# Nanobody variants against the medium/long-chain acyl-CoA thioesterase YigI

Target sequence: MQPMTKDELIATITQYFNEHIPFNKLVGIQVVEVNKDEVTLQCKMKPELIGNTLQKILHGGVTATMLDVAGGLVALIHTIDRITDADPKEIQRKLRKIGTIDMRVDYLRGGRGEVFTAKAEVIRHGQKIAVTRMHLVNDRNQDIAVGTATYIVG

Starting nanobody, numbered sequentially along the chain: EVQLLESGGGEVQPGGSLRLSCAASGFTFSGYAMSWYRQAPGKQREWVSYIIVNGARFYAESVKGRFTISRDNAKNTLYLQMSSLRAEDTAVYYCAKVLGVLEQLIYGRPHLVWGQGTLVTVKP

The two are predicted to dock like this:
Amino acid sequence: MQPMTKDELIATITQYFNEHIPFNKLVGIQVVEVNKDEVTLQCKMKPELIGNTLQKILHGGVTATMLDVAGGLVALIHTIDRITDADPKEIQRKLRKIGTIDMRVDYLRGGRGEVFTAKAEVIRHGQKIAVTRMHLVNDRNQDIAVGTATYIVG
Amino acid sequence: EVQLLESGGGEVQPGGSLRLSCAASGFTFSGYAMSWYRQAPGKQREWVSYIIVNGARFYAESVKGRFTISRDNAKNTLYLQMSSLRAEDTAVYYCAKVLGVLEQLIYGRPHLVWGQGTLVTVKP
Repeated sequence: MQPMTKDELIATITQYFNEHIPFNKLVGIQVVEVNKDEVTLQCKMKPELIGNTLQKILHGGVTATMLDVAGGLVALIHTIDRITDADPKEIQRKLRKIGTIDMRVDYLRGGRGEVFTAKAEVIRHGQKIAVTRMHLVNDRNQDIAVGTATYIVG
Repeated sequence: EVQLLESGGGEVQPGGSLRLSCAASGFTFSGYAMSWYRQAPGKQREWVSYIIVNGARFYAESVKGRFTISRDNAKNTLYLQMSSLRAEDTAVYYCAKVLGVLEQLIYGRPHLVWGQGTLVTVKP
């Protein structure tokens, strides 16, 4: 059986993020769209995600998790898209190295809504480091948070 | 025993449309990602499309915009709606159940159970 193509591998990674990462399942994170330039996640509000119980808004840690998952995934997808051949050994090496170096989150608005959507894109991809920009909005398209993160990719 | 039975193949004119079906049994259909592959005469089997449990859909570049994968969990059926068909789409089309996503990531190769295939012929 020949190696997976880049597109097939991207689909496989998306399945992994949706179905096999326990924390993503706990929070209820779903990847809804992936391409080489952008990823989109969604999460539905539920009582377990409330941080400020007086205002019943999303916990700031859930906001940060949404941004980090989106940023990490777009960095990973972009890394795979940059590989000129689909050498399985090289792909596996890069998958093992992906990790968050840092993330800054600016909390713009209390997380009110029924559905939260995170989008992430790569700002810059070097040989070892990728920088991403992430944005979280509610179901009224109001800005909840923005972030920038740095990932090891090489 | 996992069984995958493809149907809906046939002859079609260039620019035409076909809808392939894959009847699945022997497993909890809704719990697994499903895919379509195809094999043209004299060529290796190639990936066409993938649908994961939450319904997200993925396509090979050669079929994007022309093919649509879908599933009906109530009927245990996978579909491939093909439109704007071209001569190069002529192939045996296979339904596949994805067995192990982690094994696919670790080894970089598909880990699947296959159906028998259905032939699609796009006339010259």

All structures and binding effects described here come from computation, not measurement.

## I52N+V53T+R109Q

In the binder's CDR2, Ile52 lay against target Thr14, Gln15 and Asn18, and Val53 met target Glu19 through packing and a backbone hydrogen bond. CDR3 Arg109 only grazed the target's N-terminus. In the I52N+V53T+R109Q variant, the predicted interaction with the target was greatly weakened. No reliable pose emerged. Making two hydrophobic contact residues polar may have been costly, although the mutations were not separated.

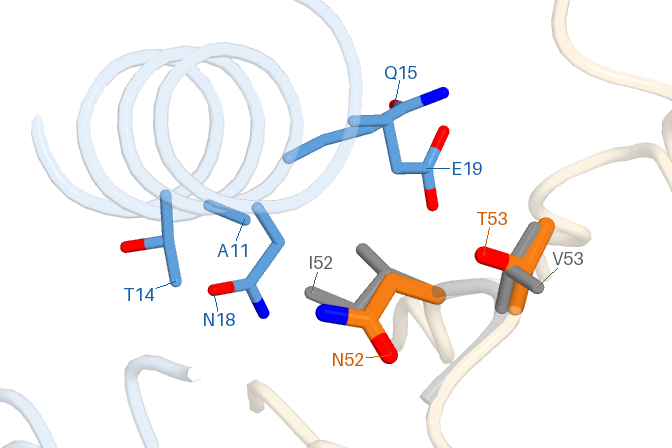
I52N and V53T overlaid on the parent pose near target Thr14, Gln15, Asn18 and Glu19, with old side chains gray, new ones orange and target residues blue. In every panel, a dashed line is a polar contact in that particular model; some don't hold up in repeat predictions, and the text doesn't count them.

## F58Y+R109V+P110G

Binder Phe58, in CDR2, rested on Ala11 and Thr14 of the target's first helix. CDR3 Pro110 covered target Met1 and Met4, beside the loosely engaged binder Arg109. What F58Y+R109V+P110G produced was much weaker predicted binding. The complex could not be modelled with confidence. A hydroxyl added to a nonpolar contact, or a loop loosened by glycine, could have contributed.

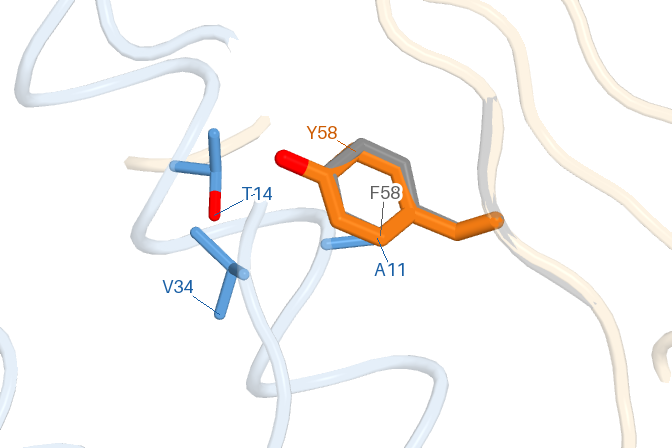
F58Y overlaid on the parent pose beside target Ala11, Thr14 and Val34.

## V53H

This mutation changed only binder Val53, the partner of target Glu19. The takeaway for V53H was that predicted binding deteriorated sharply. The binder had no dependable placement, so there were no contacts to explain the loss.

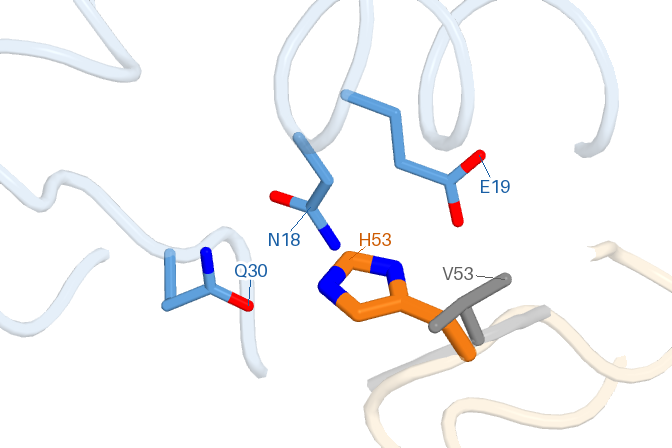
V53H with target Asn18, Glu19 and Gln30.

## A33G+F58L+I106L

CDR1 Ala33 brushed target Gln15 and CDR3 Ile106 brushed target Gln92, while binder Phe58 sat on target Ala11 and Thr14. In the model, the A33G+F58L+I106L variant seemed to bind far less strongly than the parent sequence. Its pose was uncertain. Loss of the aromatic ring was a plausible cause, as Phe58 had the most substantial contacts of the three.

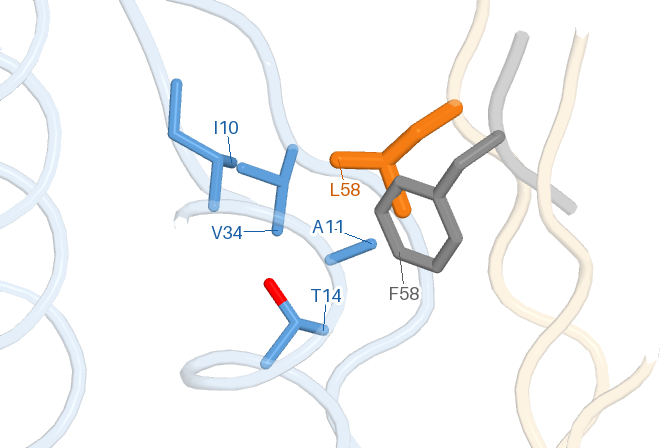
F58L with target Ile10, Ala11, Thr14 and Val34.

## Y50S

CDR2 Tyr50 lay across target Ala11 and Gln15 and hydrogen-bonded to the latter. In the Y50S variant, the computed interaction was strengthened, and this became the parent sequence. Ser50 made no lasting target contact, and binder Gln104 lost its hydrogen bond to target Thr12. The contacts therefore did not explain the gain; perhaps the bulky ring had crowded the helix.

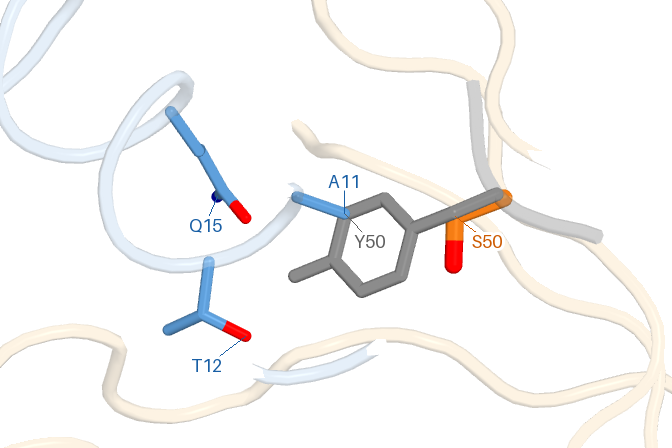
Y50S with target Ala11, Thr12 and Gln15.

## N54T+Y59N+L105W

CDR2 Asn54 hydrogen-bonded to target Gln30 and the Val31 backbone, and binder Tyr59 skimmed target Asp7. CDR3 Leu105 nestled against target Thr12, Ile13 and Tyr16, with a backbone hydrogen bond to Gln92. What N54T+Y59N+L105W produced was weaker modelled binding.

Thr54 packed along the target's Gln30–Val32 strand but retained only the hydrogen bond to Val31. Trp105 kept only target Tyr16, suggesting that the indole fitted poorly where leucine had sat. New framework contacts with target Met1 and Gln2 apparently did not compensate.

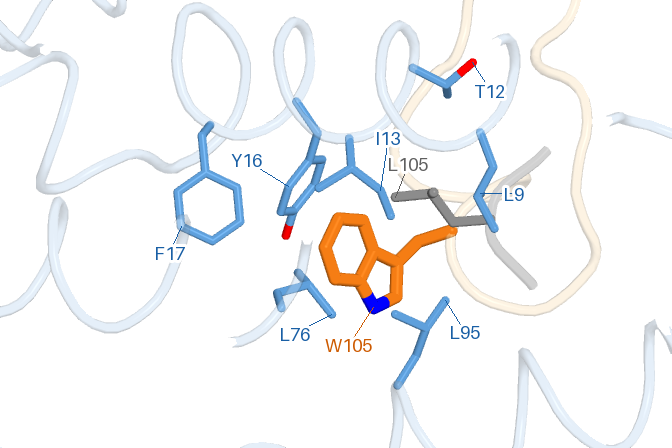
L105W among target residues including Thr12, Ile13, Tyr16 and Leu95.

## I52F+N54S+F58D

Within CDR2, Ile52 contacted target Thr14 and Gln15, Asn54 bonded to target Gln30 and Val31, and Phe58 covered target Ala11 and Thr14. The takeaway for I52F+N54S+F58D was a steep fall in predicted binding. No convincing complex formed. Placing a carboxylate on a largely nonpolar patch was a likely penalty, though the other mutations could have shared the blame.

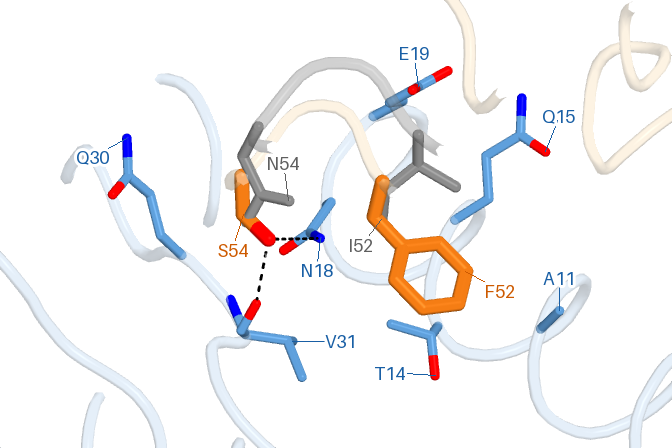
I52F and N54S near target Thr14, Gln15, Asn18, Gln30 and Val31.

## I52L

Binder Ile52, lying on target Thr14 and Gln15, was exchanged for its isomer. The I52L variant appeared in the prediction to bind more strongly than the parent sequence, and it was carried forward with Y50S.

Leu52 kept the same partners. Binder Phe58 additionally reached target Ile10 and Val34, and the binder's Glu61 backbone bonded to target Asp7, although binder Val53 loosened its hold on target Glu19. Moving the side-chain branch outward may have let CDR2 settle better on the helix.

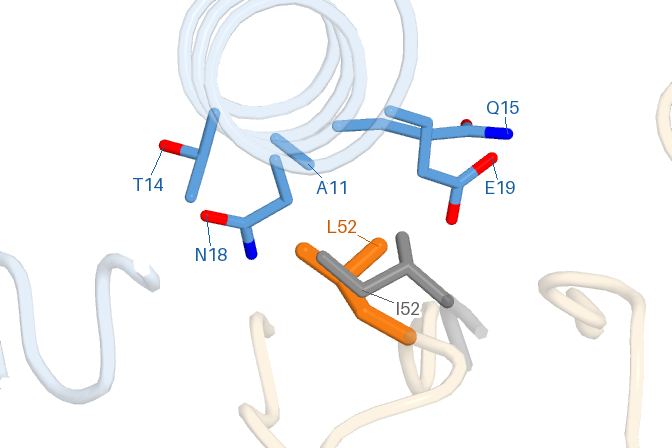
I52L with target Ala11, Thr14, Gln15, Asn18 and Glu19.

## L52T+N54G+L102Y

Binder Leu52 touched target Thr14 and Gln15, binder Asn54 bonded to target Gln30 and Val31, and CDR3 Leu102 leaned on target Tyr16. What L52T+N54G+L102Y produced was far weaker computed binding. Thr52 traded target Gln15 for a hydrogen bond to Asn18, Gly54 bonded only to target Gln30, and Tyr102 found no stable partner. New polar contacts, including a salt bridge from binder Lys64 to target Asp7, seemingly could not replace the lost packing.

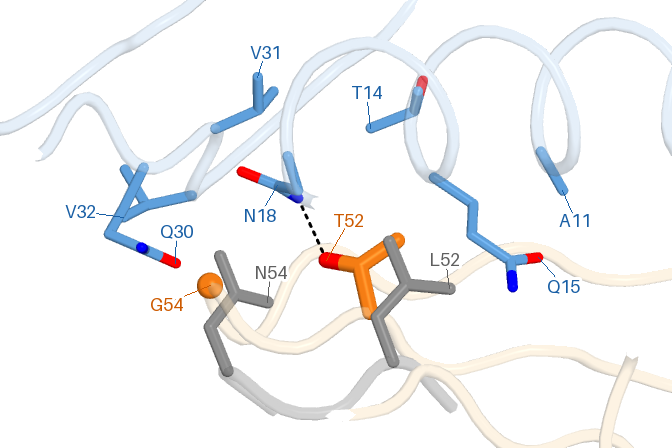
L52T and N54G near target Thr14, Gln15, Asn18, Gln30 and Val31.

## L52Y+A56I+F58D

CDR2 Ala56 scarcely reached target Val31 and Val32. Binder Leu52 lay on target Thr14 and Gln15, and binder Phe58 spanned target Ile10, Ala11, Thr14 and Val34. For L52Y+A56I+F58D, the takeaway was that expected binding deteriorated severely. No trustworthy pose was found. As before, an aromatic residue at 52 accompanied aspartate at 58, so crowding and charge burial both remained possible causes.

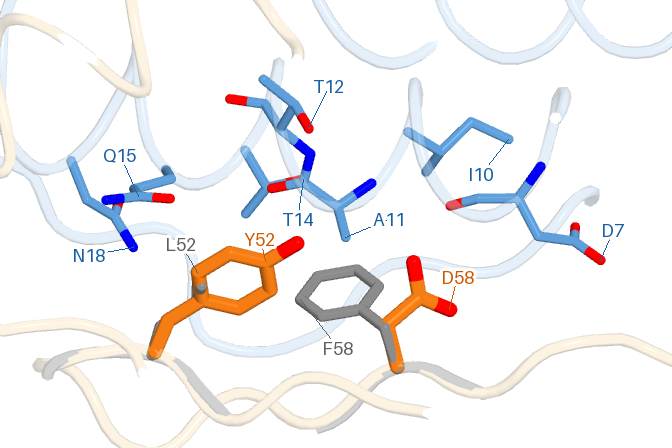
F58D and L52Y overlaid on the parent pose near target Ile10, Ala11, Thr14 and Gln15.

## S50V

Binder Ser50 made only glancing contact with target Ala11. As modelled, the S50V variant seemed to bind about as strongly as the parent sequence, which was retained. Val50 likewise just reached Ala11, while binder Val53 regained target Glu19 and binder Phe58 lost target Ile10. Position 50 appeared to accept a small side chain, polar or not.

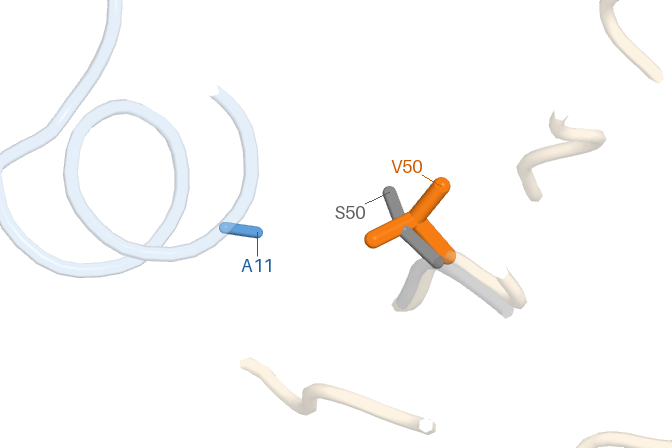
S50V beside target Ala11.

## Y59N+L105F+I106L

Binder Leu105 rested on target Thr12 and Tyr16 and bonded through its backbone to Gln92. Binder Tyr59 and Ile106 grazed target Asp7 and Gln92, respectively. In the Y59N+L105F+I106L variant, the predicted interaction was weakened.

Phe105 contacted target Ile13 and Leu95 instead, and the backbone bond to Gln92 passed to binder Leu106. The ring may have shifted the loop, but both variants with an aromatic residue at 105 also carried Y59N, leaving the cause unresolved.

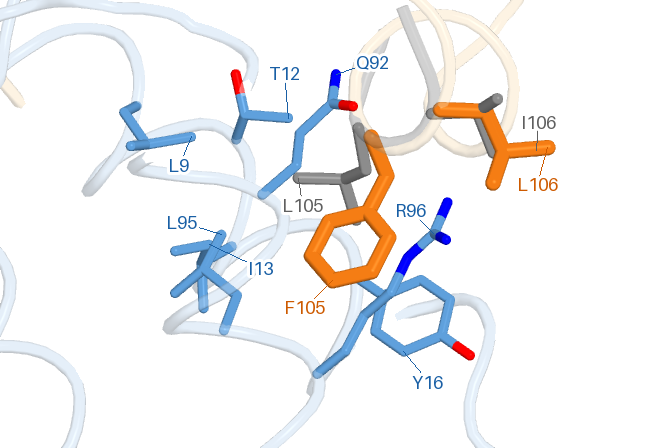
L105F and I106L near target Thr12, Ile13, Tyr16, Gln92 and Leu95.

## S50L+V101H+R109W

CDR3 Val101 sat among target Gln15, Tyr16 and His20. Binder Arg109 hydrogen-bonded to the target's Met1 backbone, and binder Ser50 skimmed target Ala11. What S50L+V101H+R109W produced was much weaker predicted binding.

Leu50 pressed against target Ala11 and Trp109 against target Met1 and Met4, but His101 held no consistent contact and binder Leu105 left target Tyr16. Disrupted CDR3 packing around Tyr16 probably outweighed the additions.

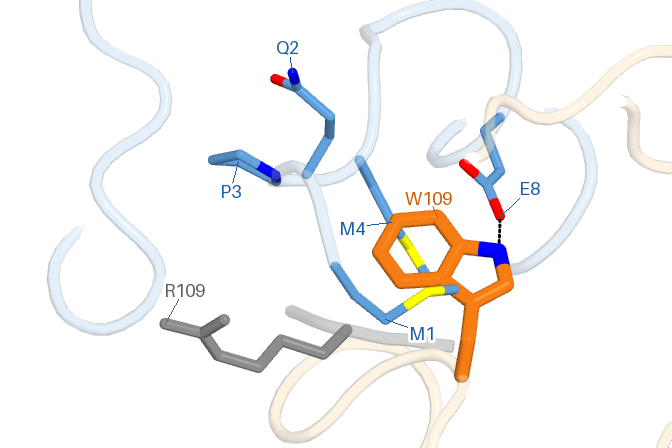
R109W near target Met1, Gln2, Pro3, Met4 and Glu8, with the parent binder overlaid on the new pose.

## V53R

In this parent sequence, binder Val53 only lightly touched target Glu19. The takeaway for V53R was that predicted binding held roughly steady, and valine was kept. Arg53 lay against Glu19 without forming a salt bridge. Its tolerance suggested that size alone had not caused the histidine result, although the two were tried in different backgrounds.

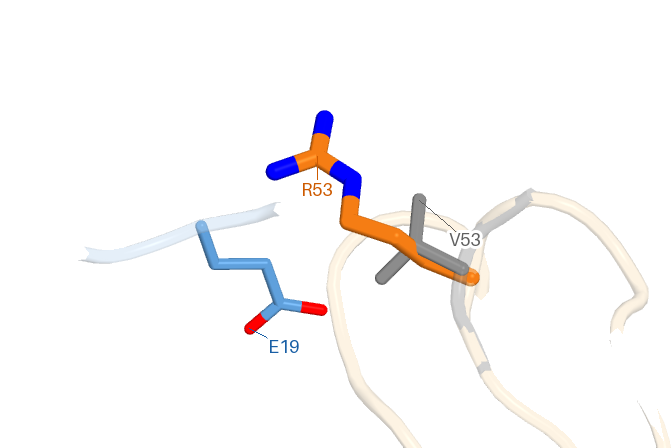
V53R beside target Glu19.

## A56L+I106R+L112Y

Binder Ala56 was at the limit of contact with target Val31 and Val32. In CDR3, Ile106 brushed target Gln92 and Leu112 had no regular partner. The A56L+I106R+L112Y variant was predicted to bind more strongly than the parent sequence and replaced it.

Leu56 packed against both target valines, whereas Arg106 and Tyr112 only grazed target Gln92 and Glu8. Binder Val53 recovered its contacts with target Glu19, and binder Leu105 regained target Ile13, though binder Phe58 lost target Ile10. Better hydrophobic coverage of the strand was the simplest explanation, but no variant isolated A56L.

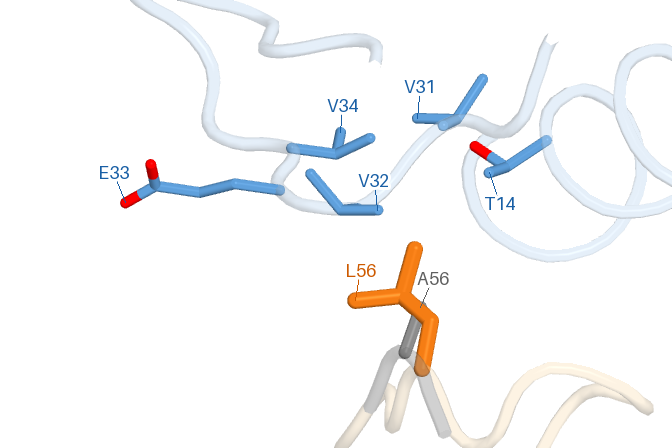
A56L with target Thr14 and the Val31–Val34 strand.

## L52D+F58A+V98P

Binder Leu52 covered target Thr14 and Gln15, binder Phe58 covered target Ala11, Thr14 and Val34, and CDR3 Val98 just reached target Gln15. In the L52D+F58A+V98P variant, the computed interaction was greatly weakened.

Asp52 hydrogen-bonded to target Asn18 but brought its negative charge close to target Glu19. Ala58 hardly reached target Ala11, Pro98 made no persistent contact, and binder Asn54 lost its bonds to the strand. Repulsion and lost hydrophobic surface probably acted together.

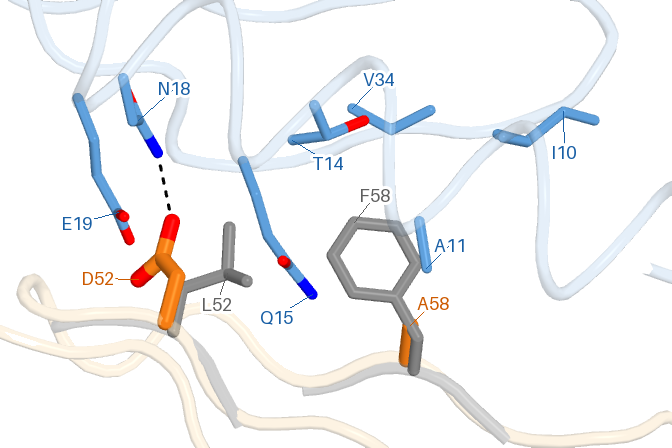
L52D and F58A near target Ala11, Thr14, Asn18, Glu19 and Val34.

## Q104P

CDR3 Gln104 rested against target Met4. What Q104P produced was essentially unaltered predicted binding, and it was not adopted. Pro104 met target Thr12, Ile13 and Tyr16, with a backbone bond to Gln92, but binder Val101 lost target Gln15 and binder Leu105 lost target Thr12. The loop seemed to have redistributed its contacts without net benefit.

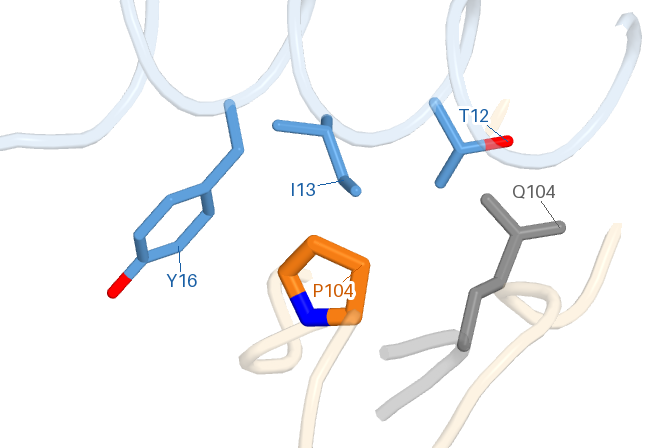
Q104P with target Thr12, Ile13 and Tyr16, with the parent binder overlaid on the new pose.

## G108W

CDR3 Gly108 shared a backbone-to-backbone hydrogen bond with target Met4. The takeaway for G108W was that modelled binding held about steady, so the parent sequence stood. Trp108 preserved that bond and reached target Leu9, Pro88, Ile91, Gln92 and Leu95. Lost packing of binder Tyr37 on target Glu8, and of binder Leu105 on target Ile13, may have offset the new surface.

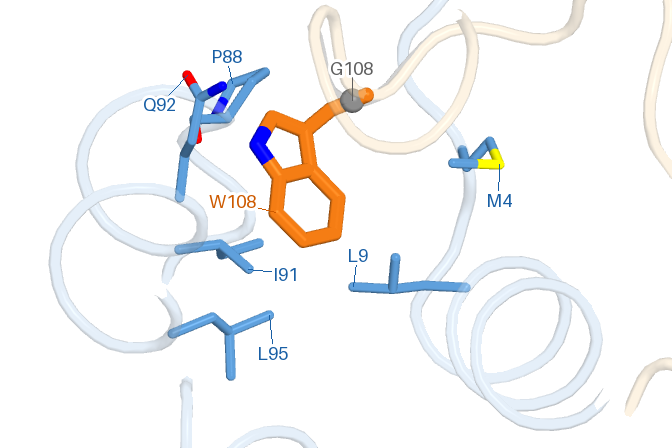
G108W with target Met4, Leu9, Pro88, Ile91, Gln92 and Leu95.

## Y50S+I52L+A56L+I106R+L112Y

The best design of the series carried these five mutations. It had a confidently modelled interface and was predicted to bind far better than the starting nanobody.

Final sequence: EVQLLESGGGEVQPGGSLRLSCAASGFTFSGYAMSWYRQAPGKQREWVSSILVNGLRFYAESVKGRFTISRDNAKNTLYLQMSSLRAEDTAVYYCAKVLGVLEQLRYGRPHYVWGQGTLVTVKP

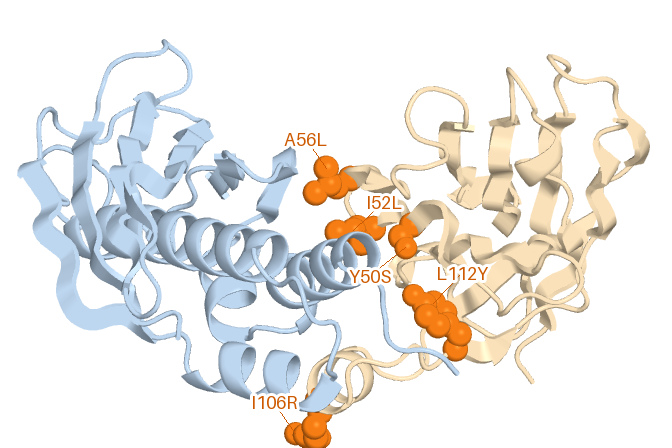
The whole final complex, with the target pale blue, the binder pale orange and side chains that differ from the start as orange spheres.

## What the predictions favored against YigI

The predictions favored hydrophobic side chains fitted along the target's first helix. In CDR2, that meant leucine at 52 over target Thr14 and Gln15, and phenylalanine at 58 over target Ala11, Thr14 and Val34, with a small residue at binder position 50. In CDR3, the aliphatic Val101, Leu102 and Leu105 gathered around target Tyr16.

On one flank, binder Asn54 supplied hydrogen bonds and Leu56 supplied packing to the target's Gln30–Val32 strand. On the other, the binder's Gly108 backbone, Arg109, Pro110 and Trp114 held the target's N-terminus, while framework Tyr37 and Trp47 engaged target Glu8. Arginine at binder position 53, proline at 104 and tryptophan at 108 were tolerated, but their added contacts brought no predicted gain.

Single mutations argued against tyrosine at binder position 50 and histidine at 53. Combined mutations argued, less conclusively, against polar or aromatic residues at 52, replacing Asn54 or Phe58, histidine at 101 and aromatic rings at 105. Overall, the predictions favored preserving close nonpolar packing over exchanging it for additional polar bonds.